Nanobody variants against a fungal carrier domain

The target was the carrier domain of a polyketide synthase-nonribosomal peptide synthetase from Aspergillus clavatus.

Target sequence: SSSADIYDIISDAFVTKLKTSLQVEGDRPIVDLTADTLGIDSLVAVDIRSWFIKELQVEIPVLKILSGATVGEMVTQAQELL

Starting nanobody, numbered sequentially: AVQLQASGGGFVQPGGSLRLSCAASGFTVSTAIVGWFRQAPGKEREFVSYILGGSGKAYYADSVKGRFTISRDNSKNTVYLQMNSLRAEDTATYYCAKPRAIGGLPRPDGYDYWGQGTQVTVSS

Co-folded model of the target and the binder:
């Protein structure tokens, strides 16, 4: 798989998790949205951190999740830590 | 309990087609990655294809690109492998599988849940 394929795999799974966790409806694109815009609080951020550890064995710290990073930027950071 | 049941194998002439089915229970195919693998006698289990849960984007081994198509029917919780232009070297037991985590793709050791295999035999 190419580096772009790996991004797509992680992005697809993470977006699916977020839409389920936040009850985001339908086909609304979220890749360019930040935690603040999505209404992600510290409890959800801990859950996100745990998800990256479980799924990819990488850690994205809670403070990073709650900063200004977009969903797509979190995926890129996770990919770089592989 | 996560279960996968592969079916649809059979005997077919070279150039023929078969459609394999992977009926899933204990998880929803639209939220998980499902992969197809195959194993010929005396060989290691090798990757064939997988489909992403969210988008449904499909990935293929080079040996099957353009001939095989993976798809799914969410209402039946089933993943399919349409195999066209079959060749003798496609003869194998085909398995469907689900990974526990996304970090193991496409390798077989990244998959924790396996179905029973279905035999595909391509012979002139």
């Amino acid at each position: 798989s190419s580096s772009a394929d790996i991004y797509d795999i992680i992005s697809d799974a993470f977006v699916t998790k977020l839409k389920t966790s936040l009850q985001v409806e339908g086909d609304r694109p979220i890749v360019d949205l930040t935690a603040d815009t999505l209404g992600i609080d510290s409890l959800v951020a801990v859950d996100i951190r745990s998800w990256f550890i479980k799924e990819l064995q990488v850690e994205i710290p809670v403070l990073k999740i709650l900063s200004g990073a977009t969903v797509g930027e979190m995926v890129t950071q996770a990919q770089e830590l592989l | 309990a996560v279960q996968l049941q592969a079916s649809g194998g059979g005997f077919v002439q070279p150039g023929g087609s078969l459609r394999l089915s992977c009926a899933a229970s204990g998880f929803t195919v639209s939220t998980a990655i499902v992969g197809w693998f195959r194993q010929a006698p005396g060989k290691e289990r090798e990757f064939v294809s997988y489909i992403l849960g969210g988008s449904g984007k499909a990935y293929y081994a080079d040996s099957v690109k353009g001939r095989f198509t993976i798809s799914r029917d969410n209402s039946k919780n089933t993943v399919y492998l349409q195999m066209n232009s079959l060749r003798a070297e496609d003869t194998a037991t085909y398995y469907c599988a689900k990974p526990r985590a996304i970090g193991g793709l496409p390798r077989p050791d990244g998959y924790d849940y396996w179905g029973q295999g279905t035999q595909v035999t391509v012979s002139s």

All structures and binding outcomes here were predicted by computation, and none was measured.

Round 1 changed binder Lys57 to Arg in CDR2 and Ala101 to Arg in CDR3. The lysine had formed a salt bridge with target Asp8, and the alanine had rested against target Glu55. Predicted binding was far weaker, and the starting nanobody remained the parent sequence. No reliable binding pose emerged, although crowding at position 101 was a possible cause.

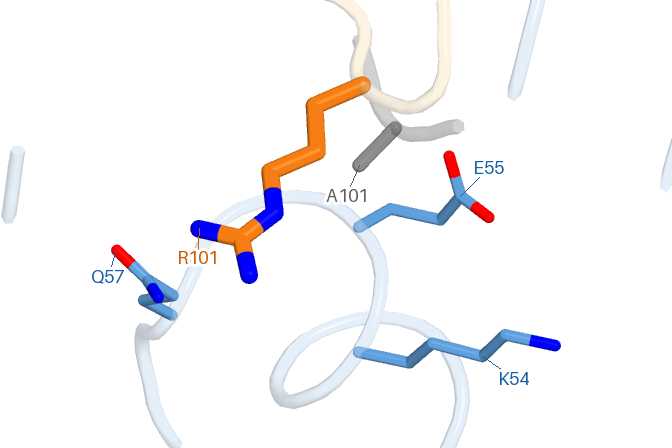
Ala101 to Arg near target Lys54, Glu55 and Gln57, with the old side chain gray, the new one orange and target residues blue. Only one of the repeated predictions is pictured each time, with dashes for its possible hydrogen bonds; the discussion ignores those that don't recur across predictions.

Round 2 combined Leu52 to Ala, Ile102 to Asp and Gly103 to Lys. Leu52 in CDR2 had touched target Ile9 and Asp12. In CDR3, Ile102 had nestled among target Ile10, Ala13, Glu55 and Leu56, and both it and Gly103 made backbone hydrogen bonds to that glutamate. The variant ranked far lower and could not be placed with confidence, perhaps because charge had replaced nonpolar packing.

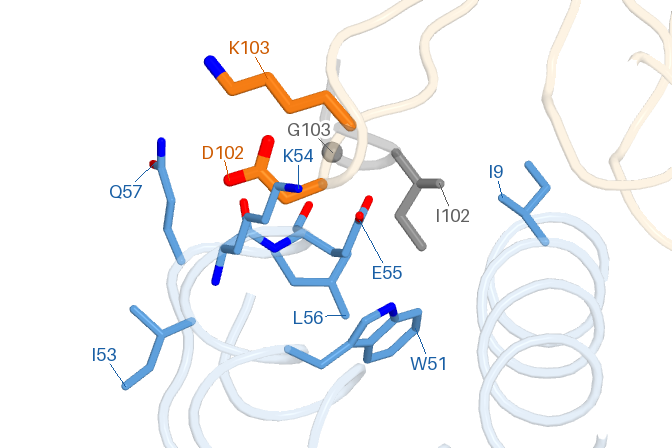
Ile102 to Asp and Gly103 to Lys, overlaid on the parent's pose near target Trp51, Glu55 and Leu56.

Round 3 revisited the pair bonded to target Glu55, with Ile102 to Tyr and Gly103 to Asn. These substitutions were expected to hurt badly. The pose was uncertain, though tyrosine may have been too bulky for the isoleucine's place against the target helices.

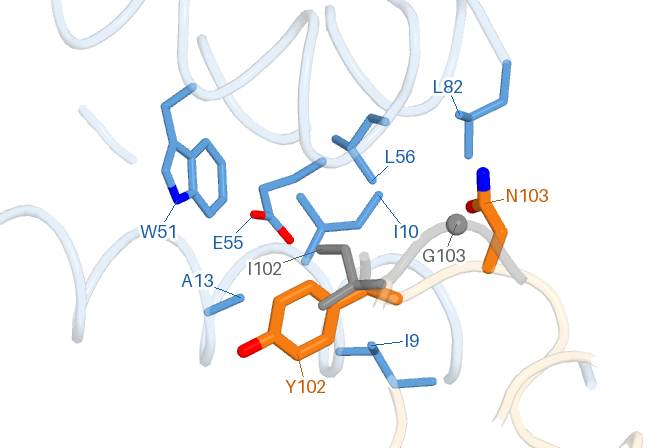
Ile102 to Tyr and Gly103 to Asn near target Ile10, Ala13, Glu55 and Leu56.

Round 4 tried Tyr50 to Ala, Tyr59 to Thr and Ile102 to Glu. The CDR2 tyrosines had contacted target Ile9 and Asp5, respectively, and the isoleucine the patch around target Ala13. Predicted binding was much weaker, with no dependable pose. Losing the rings or adding an acid beside an acidic surface could each have contributed.

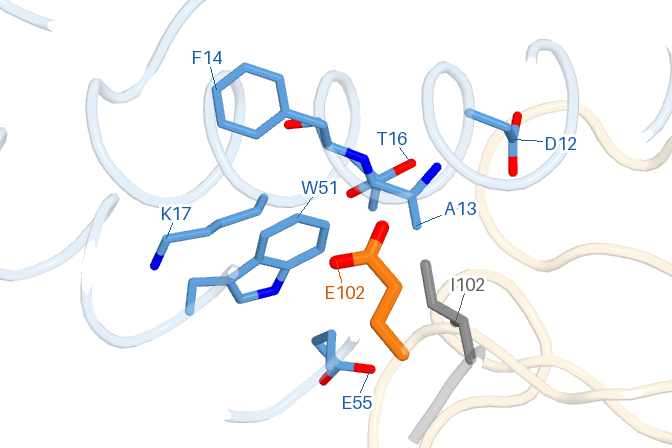
Ile102 to Glu, overlaid on the parent's pose near target Ala13, Trp51 and Glu55.

Round 5 changed binder Ser55 to Glu, Lys57 to His and Leu105 to Tyr. On the target, the serine had hydrogen-bonded to Asp12, the lysine had paired with Asp8, and the CDR3 leucine had leaned on Ile9. This variant ranked far lower. Its contacts were unresolved, but repulsion from the aspartates or crowding by tyrosine seemed plausible.

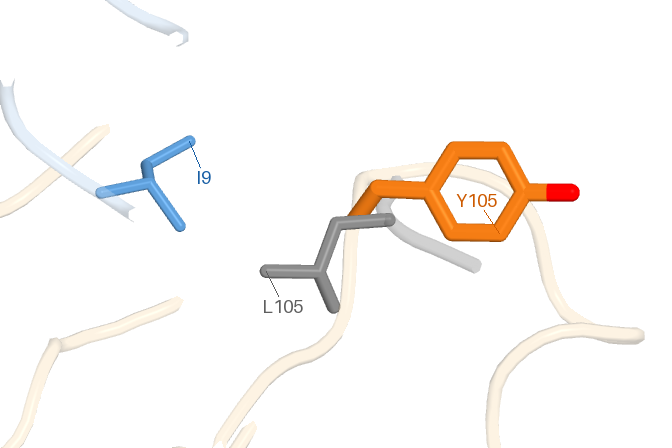
Leu105 to Tyr, overlaid on the parent's pose beside target Ile9.

Round 6 made one substitution, Gly103 to Ile, where the binder had met target Glu55 through a backbone hydrogen bond. Predicted binding was stronger, and this became the parent sequence. The isoleucine kept that bond and lay against target Leu56 and Gln57, probably supplying packing that glycine could not. Binder Thr31 also reached target Thr16, and binder Arg100 gained a backbone hydrogen bond with target Lys54, while binder Ile102 lost touch with target Ile10.

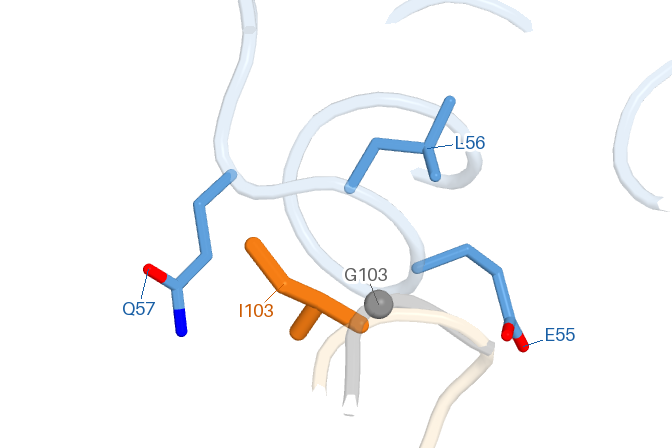
Gly103 to Ile beside target Glu55, Leu56 and Gln57.

Round 7 paired Ala32 to Gly with Ile102 to Val. The CDR1 alanine had no consistent contact, whereas the isoleucine now touched target Ala13, Trp51, Glu55 and Leu56. The pair ranked far below the parent sequence and gave no trustworthy pose. Valine may have been too short to fill the site.

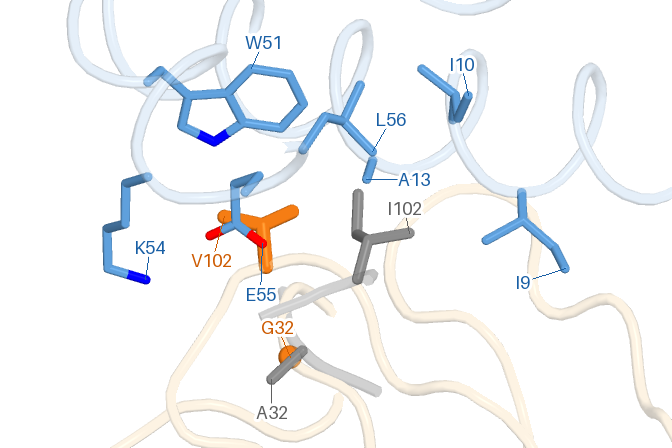
Ile102 to Val and Ala32 to Gly, overlaid on the parent's pose with target Ala13, Trp51, Glu55 and Leu56.

Round 8 paired Ala32 to Gly with Gly110 to Ala in CDR3. Neither old residue had steadily touched the target. The substitutions were expected to help, and both entered the parent sequence. Neither made a lasting contact. Binder Ile102 regained target Ile10 but lost target Trp51 and one hydrogen bond to target Glu55, and the bond from binder Arg100 disappeared. These contacts did not explain the gain, but the result pointed to valine as the likelier problem in round 7.

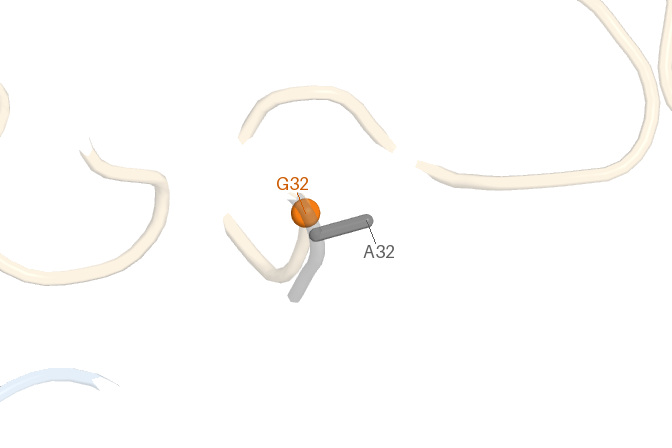
Ala32 to Gly, with no target residue near enough to draw.

Round 9 introduced Thr31 to His, Pro106 to Glu and Ala110 to Gly. Only the CDR1 threonine had a steady contact, with target Thr16. The variant ranked higher and became the parent sequence. His31 kept that contact, and Glu106 in CDR3 hydrogen-bonded to target Ser1. Binder Arg100 recovered its bond with target Lys54, and binder Ile103 settled against target Gln57. The added polar contacts may have helped, though no substitution was tested alone.

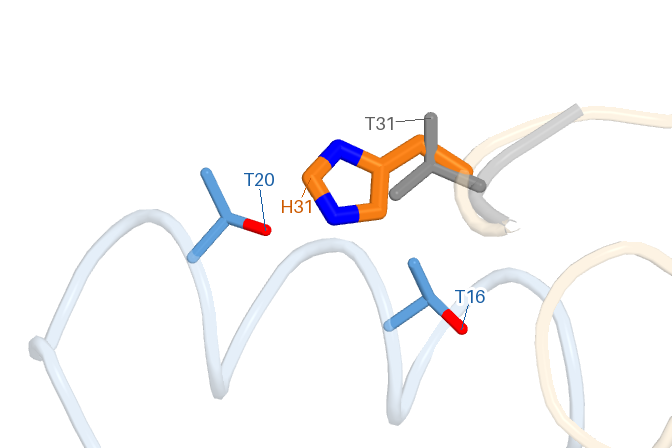
Thr31 to His near target Thr16 and Thr20.

Round 10 changed binder Ala101 to Tyr, where the methyl group had rested on target Glu55. Predicted binding was far weaker. The tyrosine kept that contact and added packing and a hydrogen bond with target Gln57, while binder Ile103 reached target Leu82. However, binder Arg100 and Ile102 lost backbone hydrogen bonds with target Lys54 and Glu55, and binder Tyr59 left target Ile9. A large side chain probably displaced the loop, as arginine may have done in round 1.

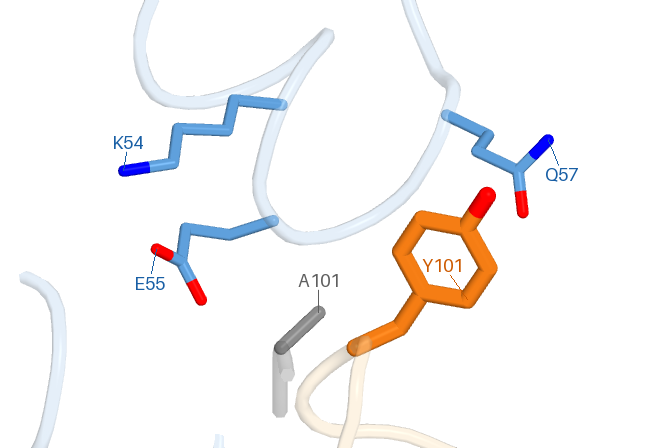
Ala101 to Tyr near target Lys54, Glu55 and Gln57.

Round 11 tested Leu105 to Trp, at a binder position that had contacted target Ile9. It was expected to hurt severely, and no clear pose was found. Like the earlier tyrosine, the large ring may not have fitted where leucine did.

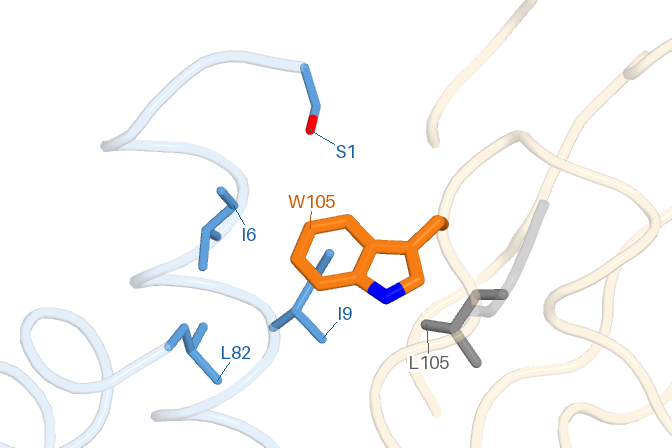
Leu105 to Trp among target Ser1, Ile6, Ile9 and Leu82.

Round 12 changed another binder neighbor of target Ile9, Tyr50 to Arg. The variant ranked lower. Arginine only grazed target Ser1 and Ile9, suggesting that a flexible, charged chain covered this nonpolar spot less well than a ring.

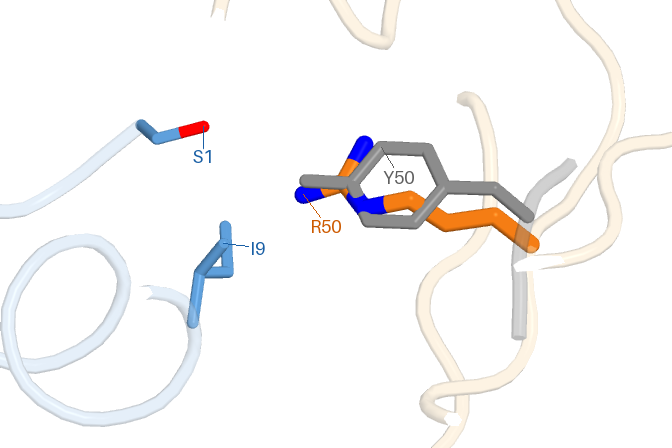
Tyr50 to Arg near target Ser1 and Ile9.

Round 13 combined Ser30 to Gln and Tyr59 to Asn. The CDR1 serine had brushed target Thr16, and the tyrosine had lain across target Asp5 and Ile9. Predicted binding was weaker. Neither replacement held a contact, and binder Tyr50, Arg100 and Ile103 lost their respective contacts with target Ile9, Lys54 and Gln57. Removal of the ring seemed the likelier cause.

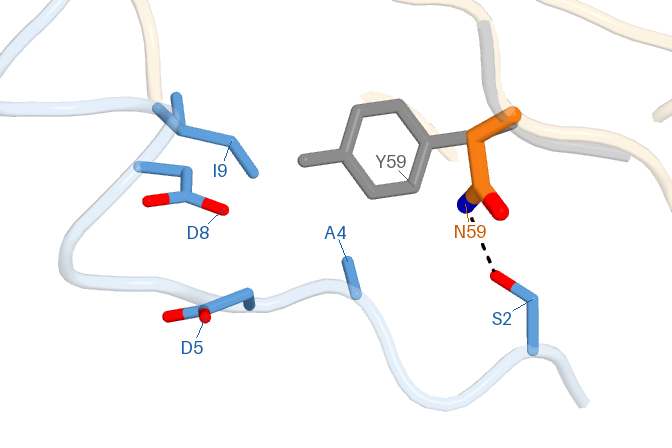
Tyr59 to Asn near target Asp5, Asp8 and Ile9.

Round 14 made three CDR2 substitutions: Gly54 to Leu, Lys57 to Arg and Tyr59 to Glu. On the target, the glycine had made a backbone hydrogen bond to Asp12, the lysine had paired with Asp8, and the tyrosine had covered Asp5 and Ile9. The combination ranked lower. Leucine kept the bond and touched target Asp12 and Val15, and arginine formed salt bridges with target Asp5 and Asp8. But the glutamate sat near target Asp5, and binder Tyr50 slipped off target Ile9. Repulsion and lost aromatic packing apparently outweighed the additions.

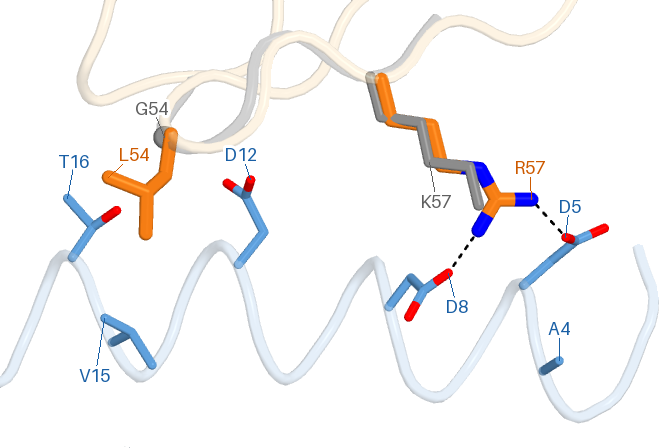
Lys57 to Arg and Gly54 to Leu near target Asp5, Asp8, Asp12 and Val15.

Round 15 tried Tyr50 to Leu, Gly54 to Tyr and Ile102 to Ala. These binder residues had engaged target Ile9, Asp12 and the patch around Ala13, respectively. Predicted binding was much weaker. The pose was unreliable, but alanine would probably have left that patch largely uncovered.

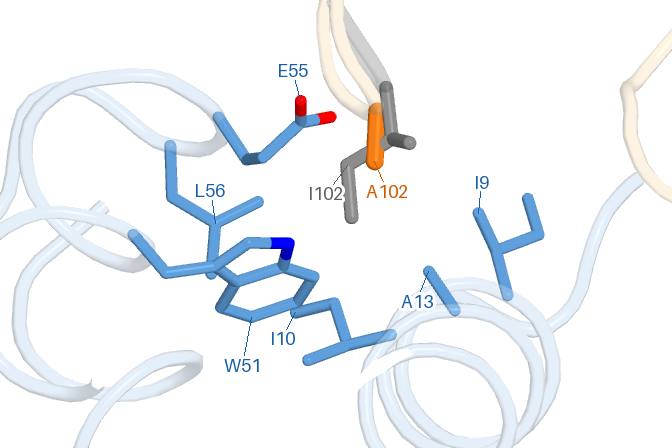
Ile102 to Ala near target Ile10, Ala13, Glu55 and Leu56.

Round 16 changed binder His31 to Asp, where the ring had touched target Thr16. Predicted binding was essentially unchanged, and the parent sequence kept histidine. Aspartate only skimmed target Thr16 and Thr20, suggesting that close packing here mattered little.

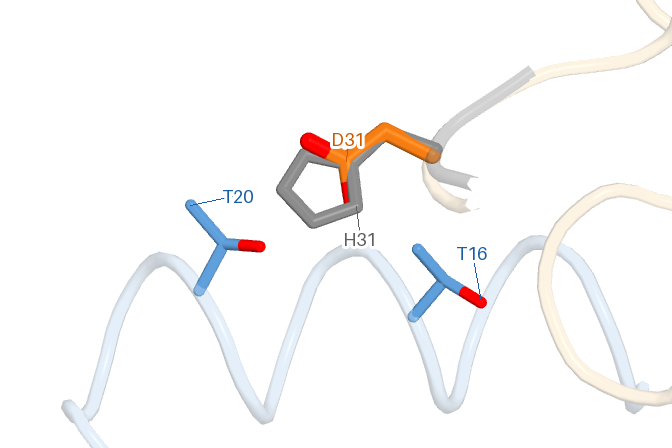
His31 to Asp near target Thr16 and Thr20.

Round 17 tested binder Ile102 to His, at the contact with target Ile10, Ala13, Glu55 and Leu56. It ranked far lower, with no convincing pose. A flat, polar ring presumably matched this largely nonpolar site poorly.

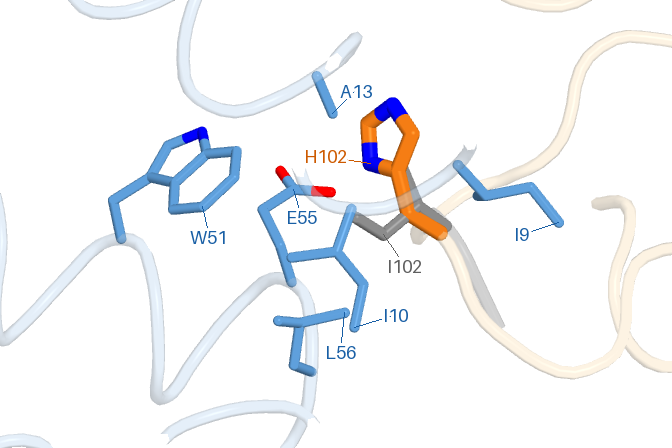
Ile102 to His near target Ile10, Ala13, Trp51, Glu55 and Leu56.

The round 9 variant was the best overall and ranked far higher than the start, with moderate confidence in its predicted interface. It carried Thr31 to His, Ala32 to Gly, Gly103 to Ile and Pro106 to Glu.

Final sequence: AVQLQASGGGFVQPGGSLRLSCAASGFTVSHGIVGWFRQAPGKEREFVSYILGGSGKAYYADSVKGRFTISRDNSKNTVYLQMNSLRAEDTATYYCAKPRAIIGLERPDGYDYWGQGTQVTVSS

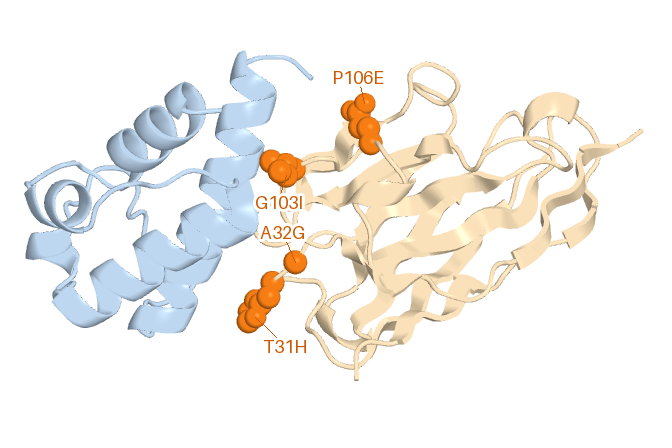
The final complex, with the target pale blue, the binder pale orange and side chains that differ from the start as orange spheres.

The predictions favored aliphatic side chains in CDR3: Ile102 against target Ile10, Ala13 and Leu56, Ile103 against target Leu56 and Gln57, and Leu105 on target Ile9. Every variant replacing binder Ile102 ranked far lower, although only histidine was tested alone. A small Ala101 seemed to preserve the loop's backbone hydrogen bonds with target Lys54 and Glu55.

In CDR2, the favored designs kept Tyr50, Leu52 and Tyr59 around target Ile9, a positive charge at position 57 facing target Asp8, and hydrogen bonds from Gly54 and Ser55 to target Asp12, though most of this evidence came from combined substitutions. Binder position 31 appeared tolerant, and the separate contributions of Gly32 and Glu106 remained unresolved. The predictions argued against bulk at binder positions 101 and 105, charge on the nonpolar contacts, and acidic side chains beside the target's aspartates.